The binder covers one face of a helix, together with nearby loops, on an OmpA-like domain-containing protein from Chryseobacterium ginsenosidimutans.

Target sequence: MNVGEASQIASLAKGIDKKDPTLLDKEKWFTIENLYFETDSEKLKPGSEAQLDNIAKLLTAYPTLKLKLGGYTDNTGNEESNKTLSNLRAQSAKLYLMNLGIAADRIEAEGYGSQFPVCAENDTDECKAQNRRIAVRVLSW

Starting binder sequence: RIKNLKVTVYQIVDDKLKKKKAIIKELDDDTLILEVDGEEFEFKGGSLGPPPFDEDEDYDGFYPVDKIDGDLWVIAMIRSKSGKKRVYFAKIN

Backbone model:
Amino acid sequence: MNVGEASQIASLAKGIDKKDPTLLDKEKWFTIENLYFETDSEKLKPGSEAQLDNIAKLLTAYPTLKLKLGGYTDNTGNEESNKTLSNLRAQSAKLYLMNLGIAADRIEAEGYGSQFPVCAENDTDECKAQNRRIAVRVLSW
Amino acid sequence: RIKNLKVTVYQIVDDKLKKKKAIIKELDDDTLILEVDGEEFEFKGGSLGPPPFDEDEDYDGFYPVDKIDGDLWVIAMIRSKSGKKRVYFAKIN
């Protein structure tokens, strides 16, 4: 039931509009799924670009808003490589927002490797795809 | 203040890191000159965001410098005339 439902970024935007204080909870994260760059291409998956565009609009509409991006991997490979990949994934999303005009000091980025899977136990391609993600939380507004 | 530093650049390809040899020919607050696979890119204007696309150039982009996991990195985003973007990450310390 993903077609026609509000995205997690839409839920974030509603919470900011309502000034919901629970958004400042350090454990309140909103997922931007399937965000990565392809080989020799700057094309992102279409859903991921729209969500980043919506985040940029949100940052523009609320000029004091600061966000943190968290990068994550699946459990493939060693954890040192996963930490590096997750850091670069988060930085790629930050770079996308900066390219749309968002000041760097409004966005923190950090990689967490494979530490916090959203799809825990199945080693299927679908589970791994869910874990390869970027998430966002509110730092301040 | 870096000249002719040989580095490994990373790209994310199919959700994996790929490595390429590269040379940072120049990096300071105002300029990055980066050579990757024999192709040279020159950026001016610092790290805060892309300049307007110059129709006389085959590409544009920008190059923020940031800390990633305690190390200093340059992150070069390259946008071709077709709108294709490439991102190269290079640790510089």

All structures and binding effects described here come from computation, not from experiment. Each mutant is made from, and compared with, the template, meaning the best design so far. The first template is the starting binder, which has no reliably modelled position on the target.

## Mutant 1

With V13->D and I75->A, the binder is predicted to bind far better, and this mutant becomes the template. A defined complex emerges, with D13 on the first strand grazing target T39 and A75 on the sixth resting against target L95. The smaller alanine may let the sheet approach the helix, although neither substitution is tested alone.

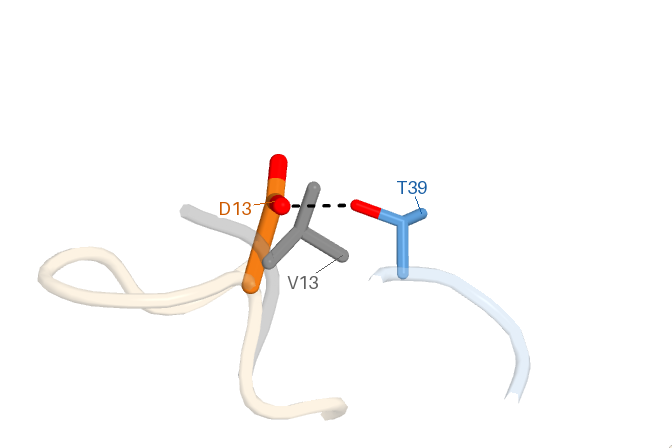
V13->D beside target T39, with the old side chain gray, the new one orange and target residues blue. Only one of the repeated predictions is pictured each time, with dashes for its possible hydrogen bonds; the discussion ignores those that don't recur across predictions.

## Mutant 2

D13->F and D66->L lower computed binding, so the template stays. F13 lies against target D40, but L66 only brushes target Q91, whereas D66 hydrogen-bonds to it and forms a salt bridge with target K94. Leucine can make neither bond, which plausibly contributes to the decline.

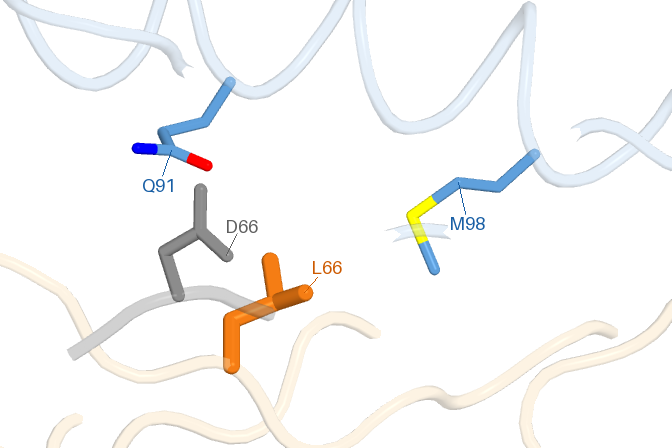
D66->L near target Q91 and M98, with the old binder laid onto the new pose.

## Mutant 3

The combination D66->Y, I68->V, W73->Q and F89->M ranks far lower and is discarded. No credible complex remains. In the template, D66 bonds to target Q91 and K94, I68 meets target N87, and both W73 and F89 cover target L88. Losing a charge pair and two aromatic rings together probably strips too much from the interface.

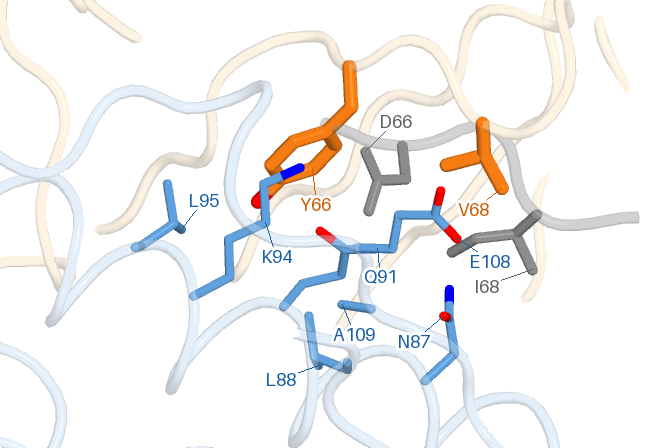
D66->Y and I68->V near target N87, Q91 and K94.

## Mutant 4

G49->K, P52->E, E57->K and V87->M are predicted to stabilize the complex, and all are carried forward. On the seventh strand, V87 lies against the charged target E42, while M87 reaches target L95, a more natural partner for a nonpolar side chain. The loop substitutions make little contact themselves, but neighbouring binder residues P51 and F53 now meet target L95, and the P51 backbone hydrogen-bonds to target N99. Either region could supply the gain.

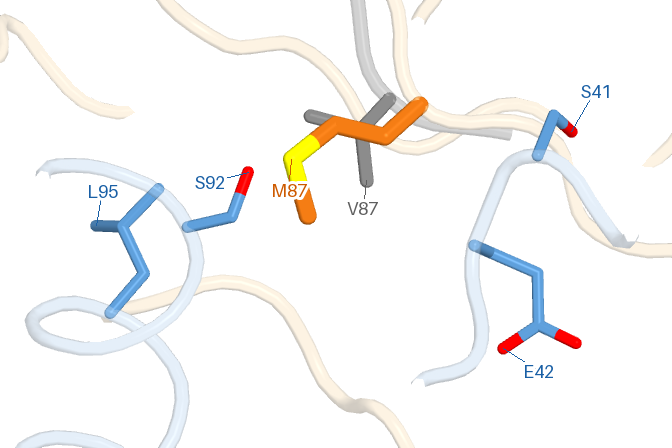
V87->M with target S41, E42, S92 and L95.

## Mutant 5

Computed binding falls sharply with D13->E, E52->A, Y63->S and F89->L, leaving the template unchanged. The binder's placement becomes uncertain. D13 and E52 only skim the target in the template, but Y63 covers target L95 and M98, and F89 covers target L88 and L95. Removing these rings from the hydrophobic patch is the likelier cause.

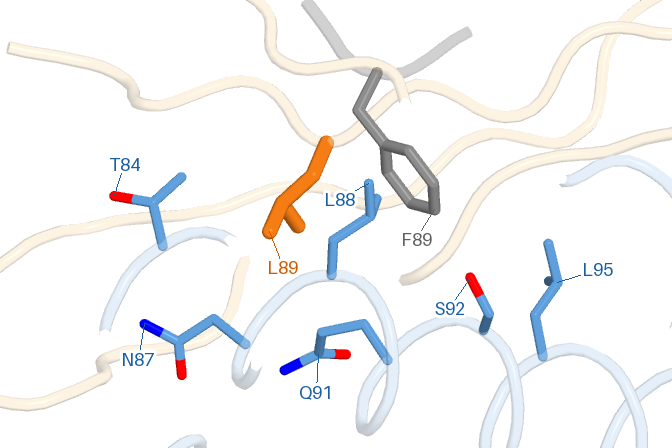
F89->L near target L88, Q91 and L95.

## Mutant 6

A mutant carrying Y10->M, D13->N, L17->V and R86->K is predicted to bind far worse and is set aside. It has no dependable binding mode. The template's Y10 sits on target T84 and L88, and its L17 on target T84 and L85, while D13 and R86 are marginal. Smaller side chains at 10 and 17 may leave this end of the helix poorly covered.

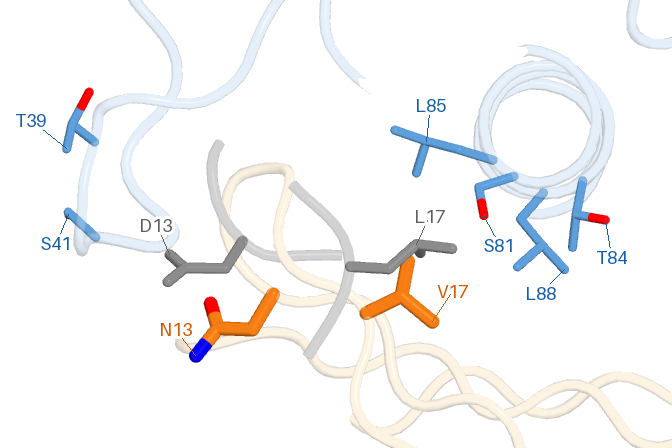
D13->N and L17->V near target T39, T84 and L85.

## Mutant 7

F43->M, L48->P and P64->Y rank higher, giving a new template. None of the old residues holds a steady target contact. Now Y64 hydrogen-bonds to target Q91 and lies across target K94, L95 and M98, and the P48 backbone bonds to that of target A104, while M43 makes no lasting contact. The binder shifts, bringing F62 onto target L95 and M98 as P51 loses its hold. Replacing proline may also favor a regular fifth strand, since it restores a backbone hydrogen-bond donor.

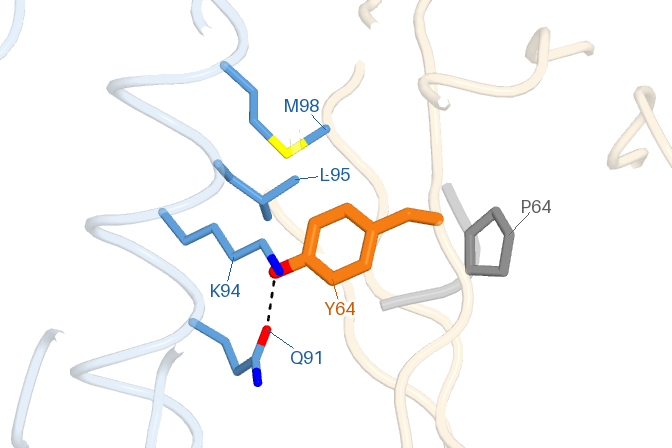
P64->Y with target Q91, K94, L95 and M98.

## Mutant 8

Together, L17->G, P50->E, M77->S and R79->K are predicted to destabilize the complex greatly, and none is kept. The model no longer places the binder with confidence. In the template, L17 covers target T84, L85 and L88, P50 meets target M98, M77 meets target L95 and N99, and R79 hydrogen-bonds to that asparagine. Glycine and serine probably leave gaps at both ends of the helix.

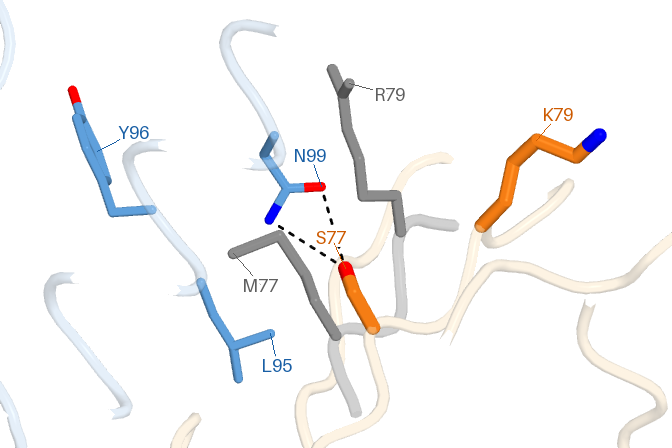
M77->S and R79->K near target L95, Y96 and N99.

## Mutant 9

I12->V, L17->M, F62->R and Y64->D rank far below the template, which is retained. No convincing complex forms. Charges replace the two rings covering target L95 and M98, where burying them would be costly. Valine also shortens I12, which otherwise nestles among target F37, L88 and R89.

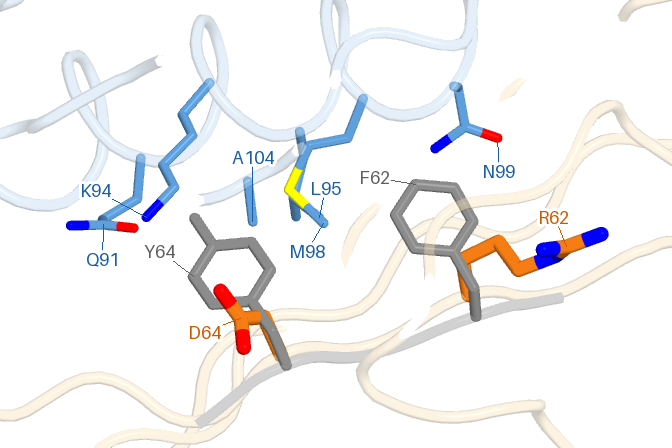
Y64->D and F62->R near target K94, L95 and M98.

## Mutant 10

K6->P and S82->N leave computed binding essentially unchanged and are not adopted. Binder position 6 has no steady target contact in either form, and N82 gains only a glancing one with target E42, consistent with both lying outside the main interface.

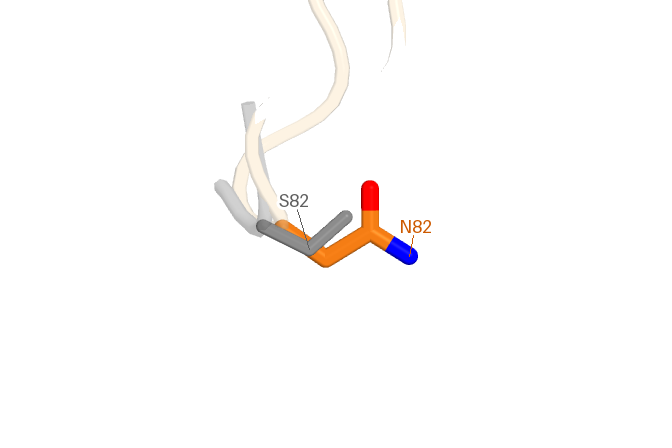
S82->N, with no target residue close enough to be drawn.

## Mutant 11

With Y10->R, I68->V and F89->S, the binder is predicted to bind worse, so the template stands. R10 gains a salt bridge with target E42, and S89 a hydrogen bond to target Q91. However, the packing of F89 on target L88, S92 and L95 disappears, V68 loses target Q91, and a shift draws I12 away from target L88 and R89. The new polar bonds apparently do not repay the lost packing.

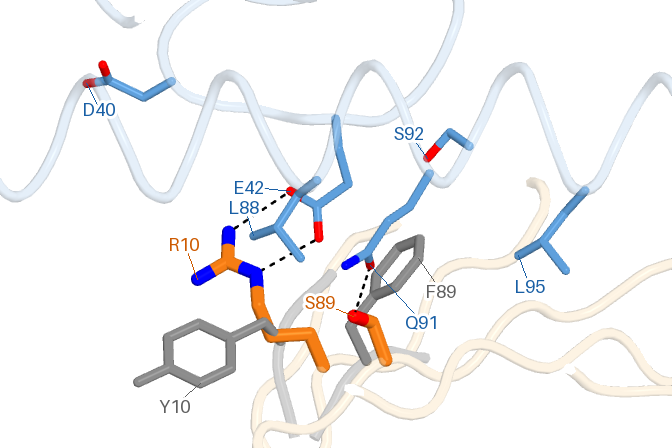
F89->S and Y10->R with target E42, L88, Q91 and L95.

## Mutant 12

Computed binding drops steeply for L17->F, K49->Q and F62->L, which are rejected. The binder has no settled position. A ring at 17 may crowd the space that leucine fills against target T84, L85 and L88, while leucine at 62 may cover target L95, M98 and N99 less well. The contact between K49 and target A103 is also at stake, so the cause is unresolved.

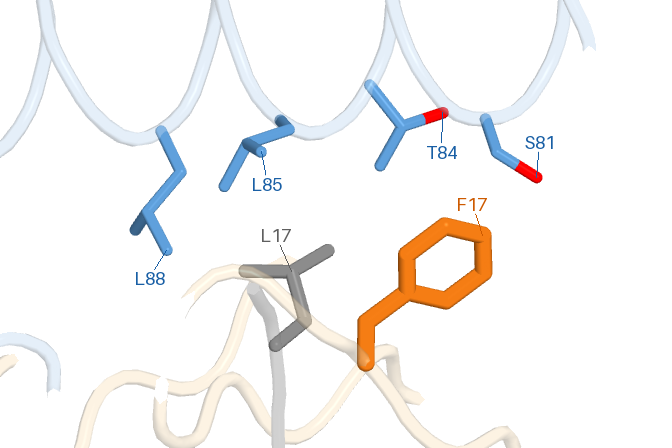
L17->F near target T84, L85 and L88.

## Mutant 13

S47->N, Y64->M, V74->I and S80->Y are predicted to improve binding, and the mutant becomes the template. Where S47 merely grazes target A104, N47 hydrogen-bonds to its backbone and rests on target A103. M64 keeps the packing on target K94, L95 and M98 but gives up the bond to target Q91. Binder P48 trades its bond to target A104 for contact with target M98, and K49 and P50 lose their contacts. I74 and Y80 make no steady target contact, and no single substitution can be credited.

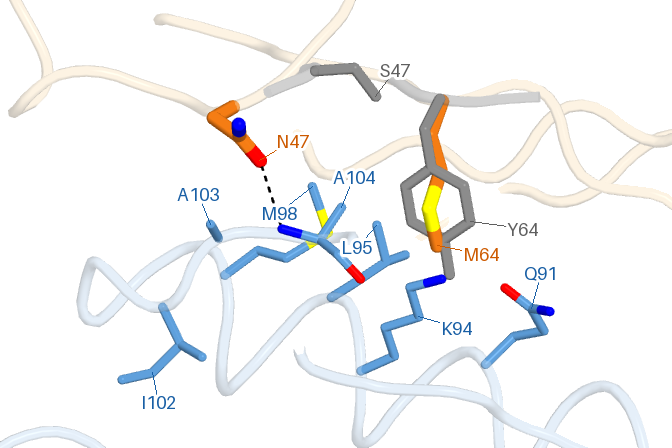
Y64->M and S47->N with target K94, L95, M98, A103 and A104.

## Mutant 14

Y10->N, D13->A, D14->E and K16->D rank far lower and are dropped. The predicted pose becomes unreliable. Asparagine replaces the Y10 ring on target L88, and the other substitutions surround the turn where the D14 backbone bonds to target R89. Lost packing or an altered turn could be responsible.

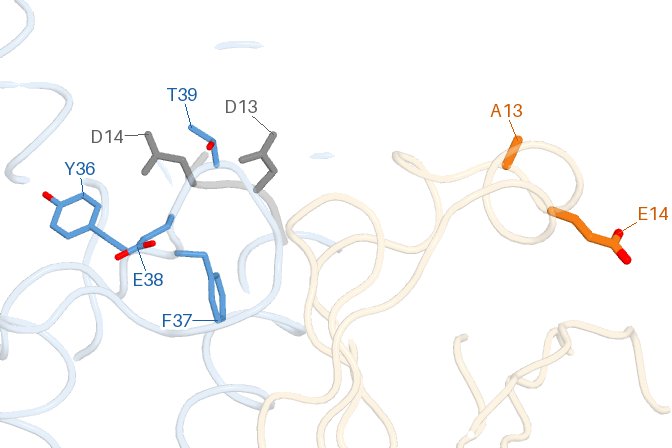
D14->E and D13->A near target Y36, F37, E38 and T39, with the mutant laid onto the template's pose.

## Mutant 15

N47->K and K84->S rank about level with the template, which remains in place. K47 loses the contacts with target A103 and A104 and only skims target G101, while binder position 84 brushes target E42 either way. The N47 hydrogen bond seems dispensable, though a new backbone bond between binder D14 and target F37 may compensate.

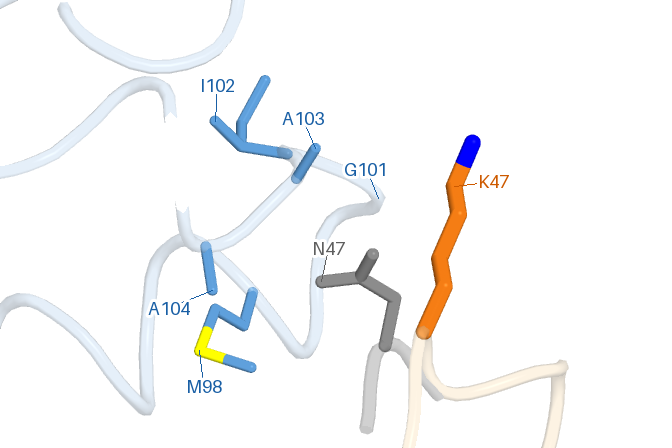
N47->K near target G101, A103 and A104.

## Mutant 16

For N47->S and M64->V, computed binding hardly moves, and the template is kept. S47 makes only light contacts, again suggesting that asparagine is not essential. V64 retains target M98 but not K94 or L95, while binder D66 gains packing on target Q91. A smaller nonpolar residue thus appears tolerable at 64.

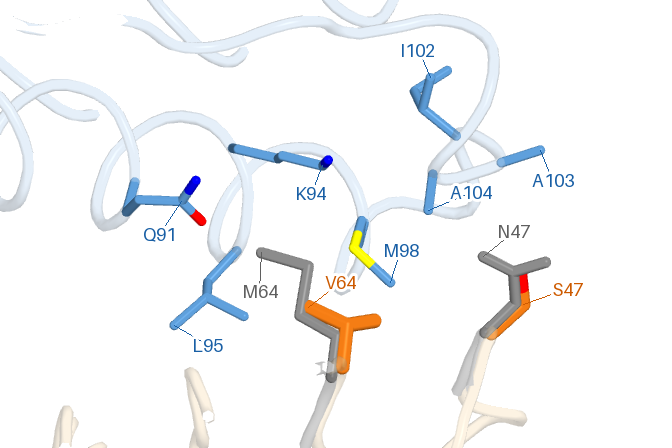
M64->V and N47->S near target K94, L95, M98 and A104.

## Mutant 17

Q11->E and M64->L are predicted to destabilize the complex and are not retained. Binder position 11 makes no steady target contact in either form. L64 keeps target K94 and M98 but exchanges L95 for A104. The binder shifts, pulling I12 off target L85, L88 and R89 and bringing D69 near the like-charged target E110. Since valine also loses target L95 without evident cost, the shift is the likelier explanation, though its trigger is unclear.

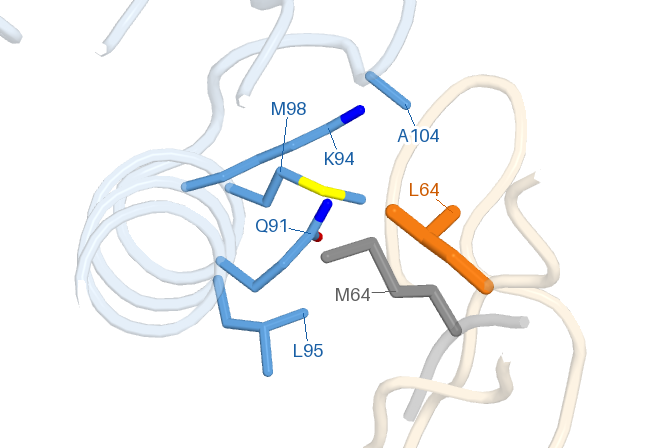
M64->L with target K94, L95, M98 and A104.

## Mutant 18

Computed binding goes down with G46->L, M77->Q, R79->Q and K85->Y, so the template holds. L46 gains packing on target M98 and N99, and Y85 hydrogen-bonds to target E49. However, Q77 keeps only target L95, Q79 loses the hydrogen bond to target N99, and binder N47 and P48 lose their contacts. The weakened hold around target N99 and the adjoining loop probably outweighs the additions.

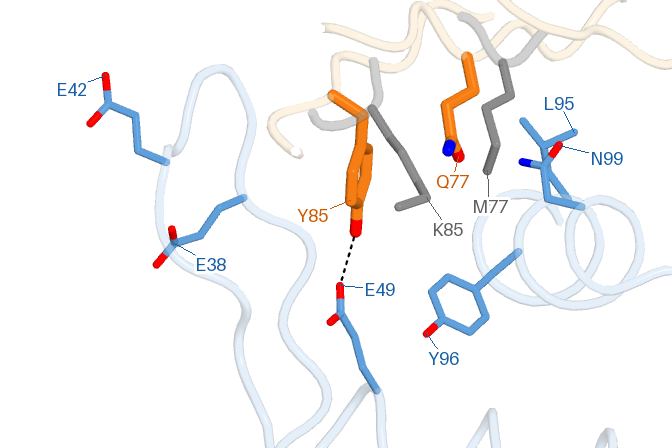
K85->Y and M77->Q near target E49, L95 and N99.

## The resulting design

Mutant 13 is the best design overall and carries forward the changes from mutants 1, 4 and 7, with position 64 ending as methionine. It ranks far higher than the starting binder and has a confidently modelled interface.

Final binder sequence: RIKNLKVTVYQIDDDKLKKKKAIIKELDDDTLILEVDGEEFEMKGGNPKPPEFDEDKDYDGFYMVDKIDGDLWIAAMIRYKSGKKRMYFAKIN

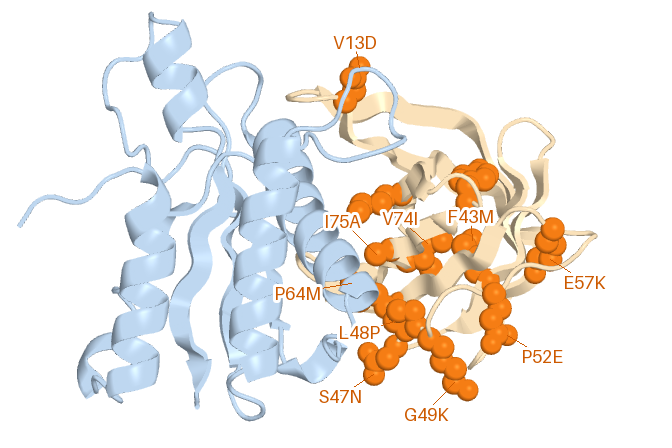
The whole final complex, with the target pale blue, the binder pale orange and side chains that differ from the start as orange spheres.

The predictions favor a sheet that lays nonpolar side chains along the target helix. Around target L85 and L88, the binder uses aliphatic I12 and L17 and aromatic Y10 and W73. Its F89 ring spans target L88 to L95, and every mutant replacing it ranks lower, although always alongside other substitutions. Target L95 is further enclosed by the binder's small A75, flexible M77 and M87, and aromatic F62. Position 64, facing target M98, does well with methionine and tolerates valine, but leucine appears less suitable.

Polar partners are favored at the rim: binder D66 for target Q91 and K94, D69 for target K83 and N87, R79 for target N99, and the D14 backbone for target R89. Binder position 47 is comparatively permissive. The predictions argue against placing charges over target L95 and M98, shrinking the main packing residues, removing the acid at 66, or trading broad hydrophobic contact for isolated polar bonds.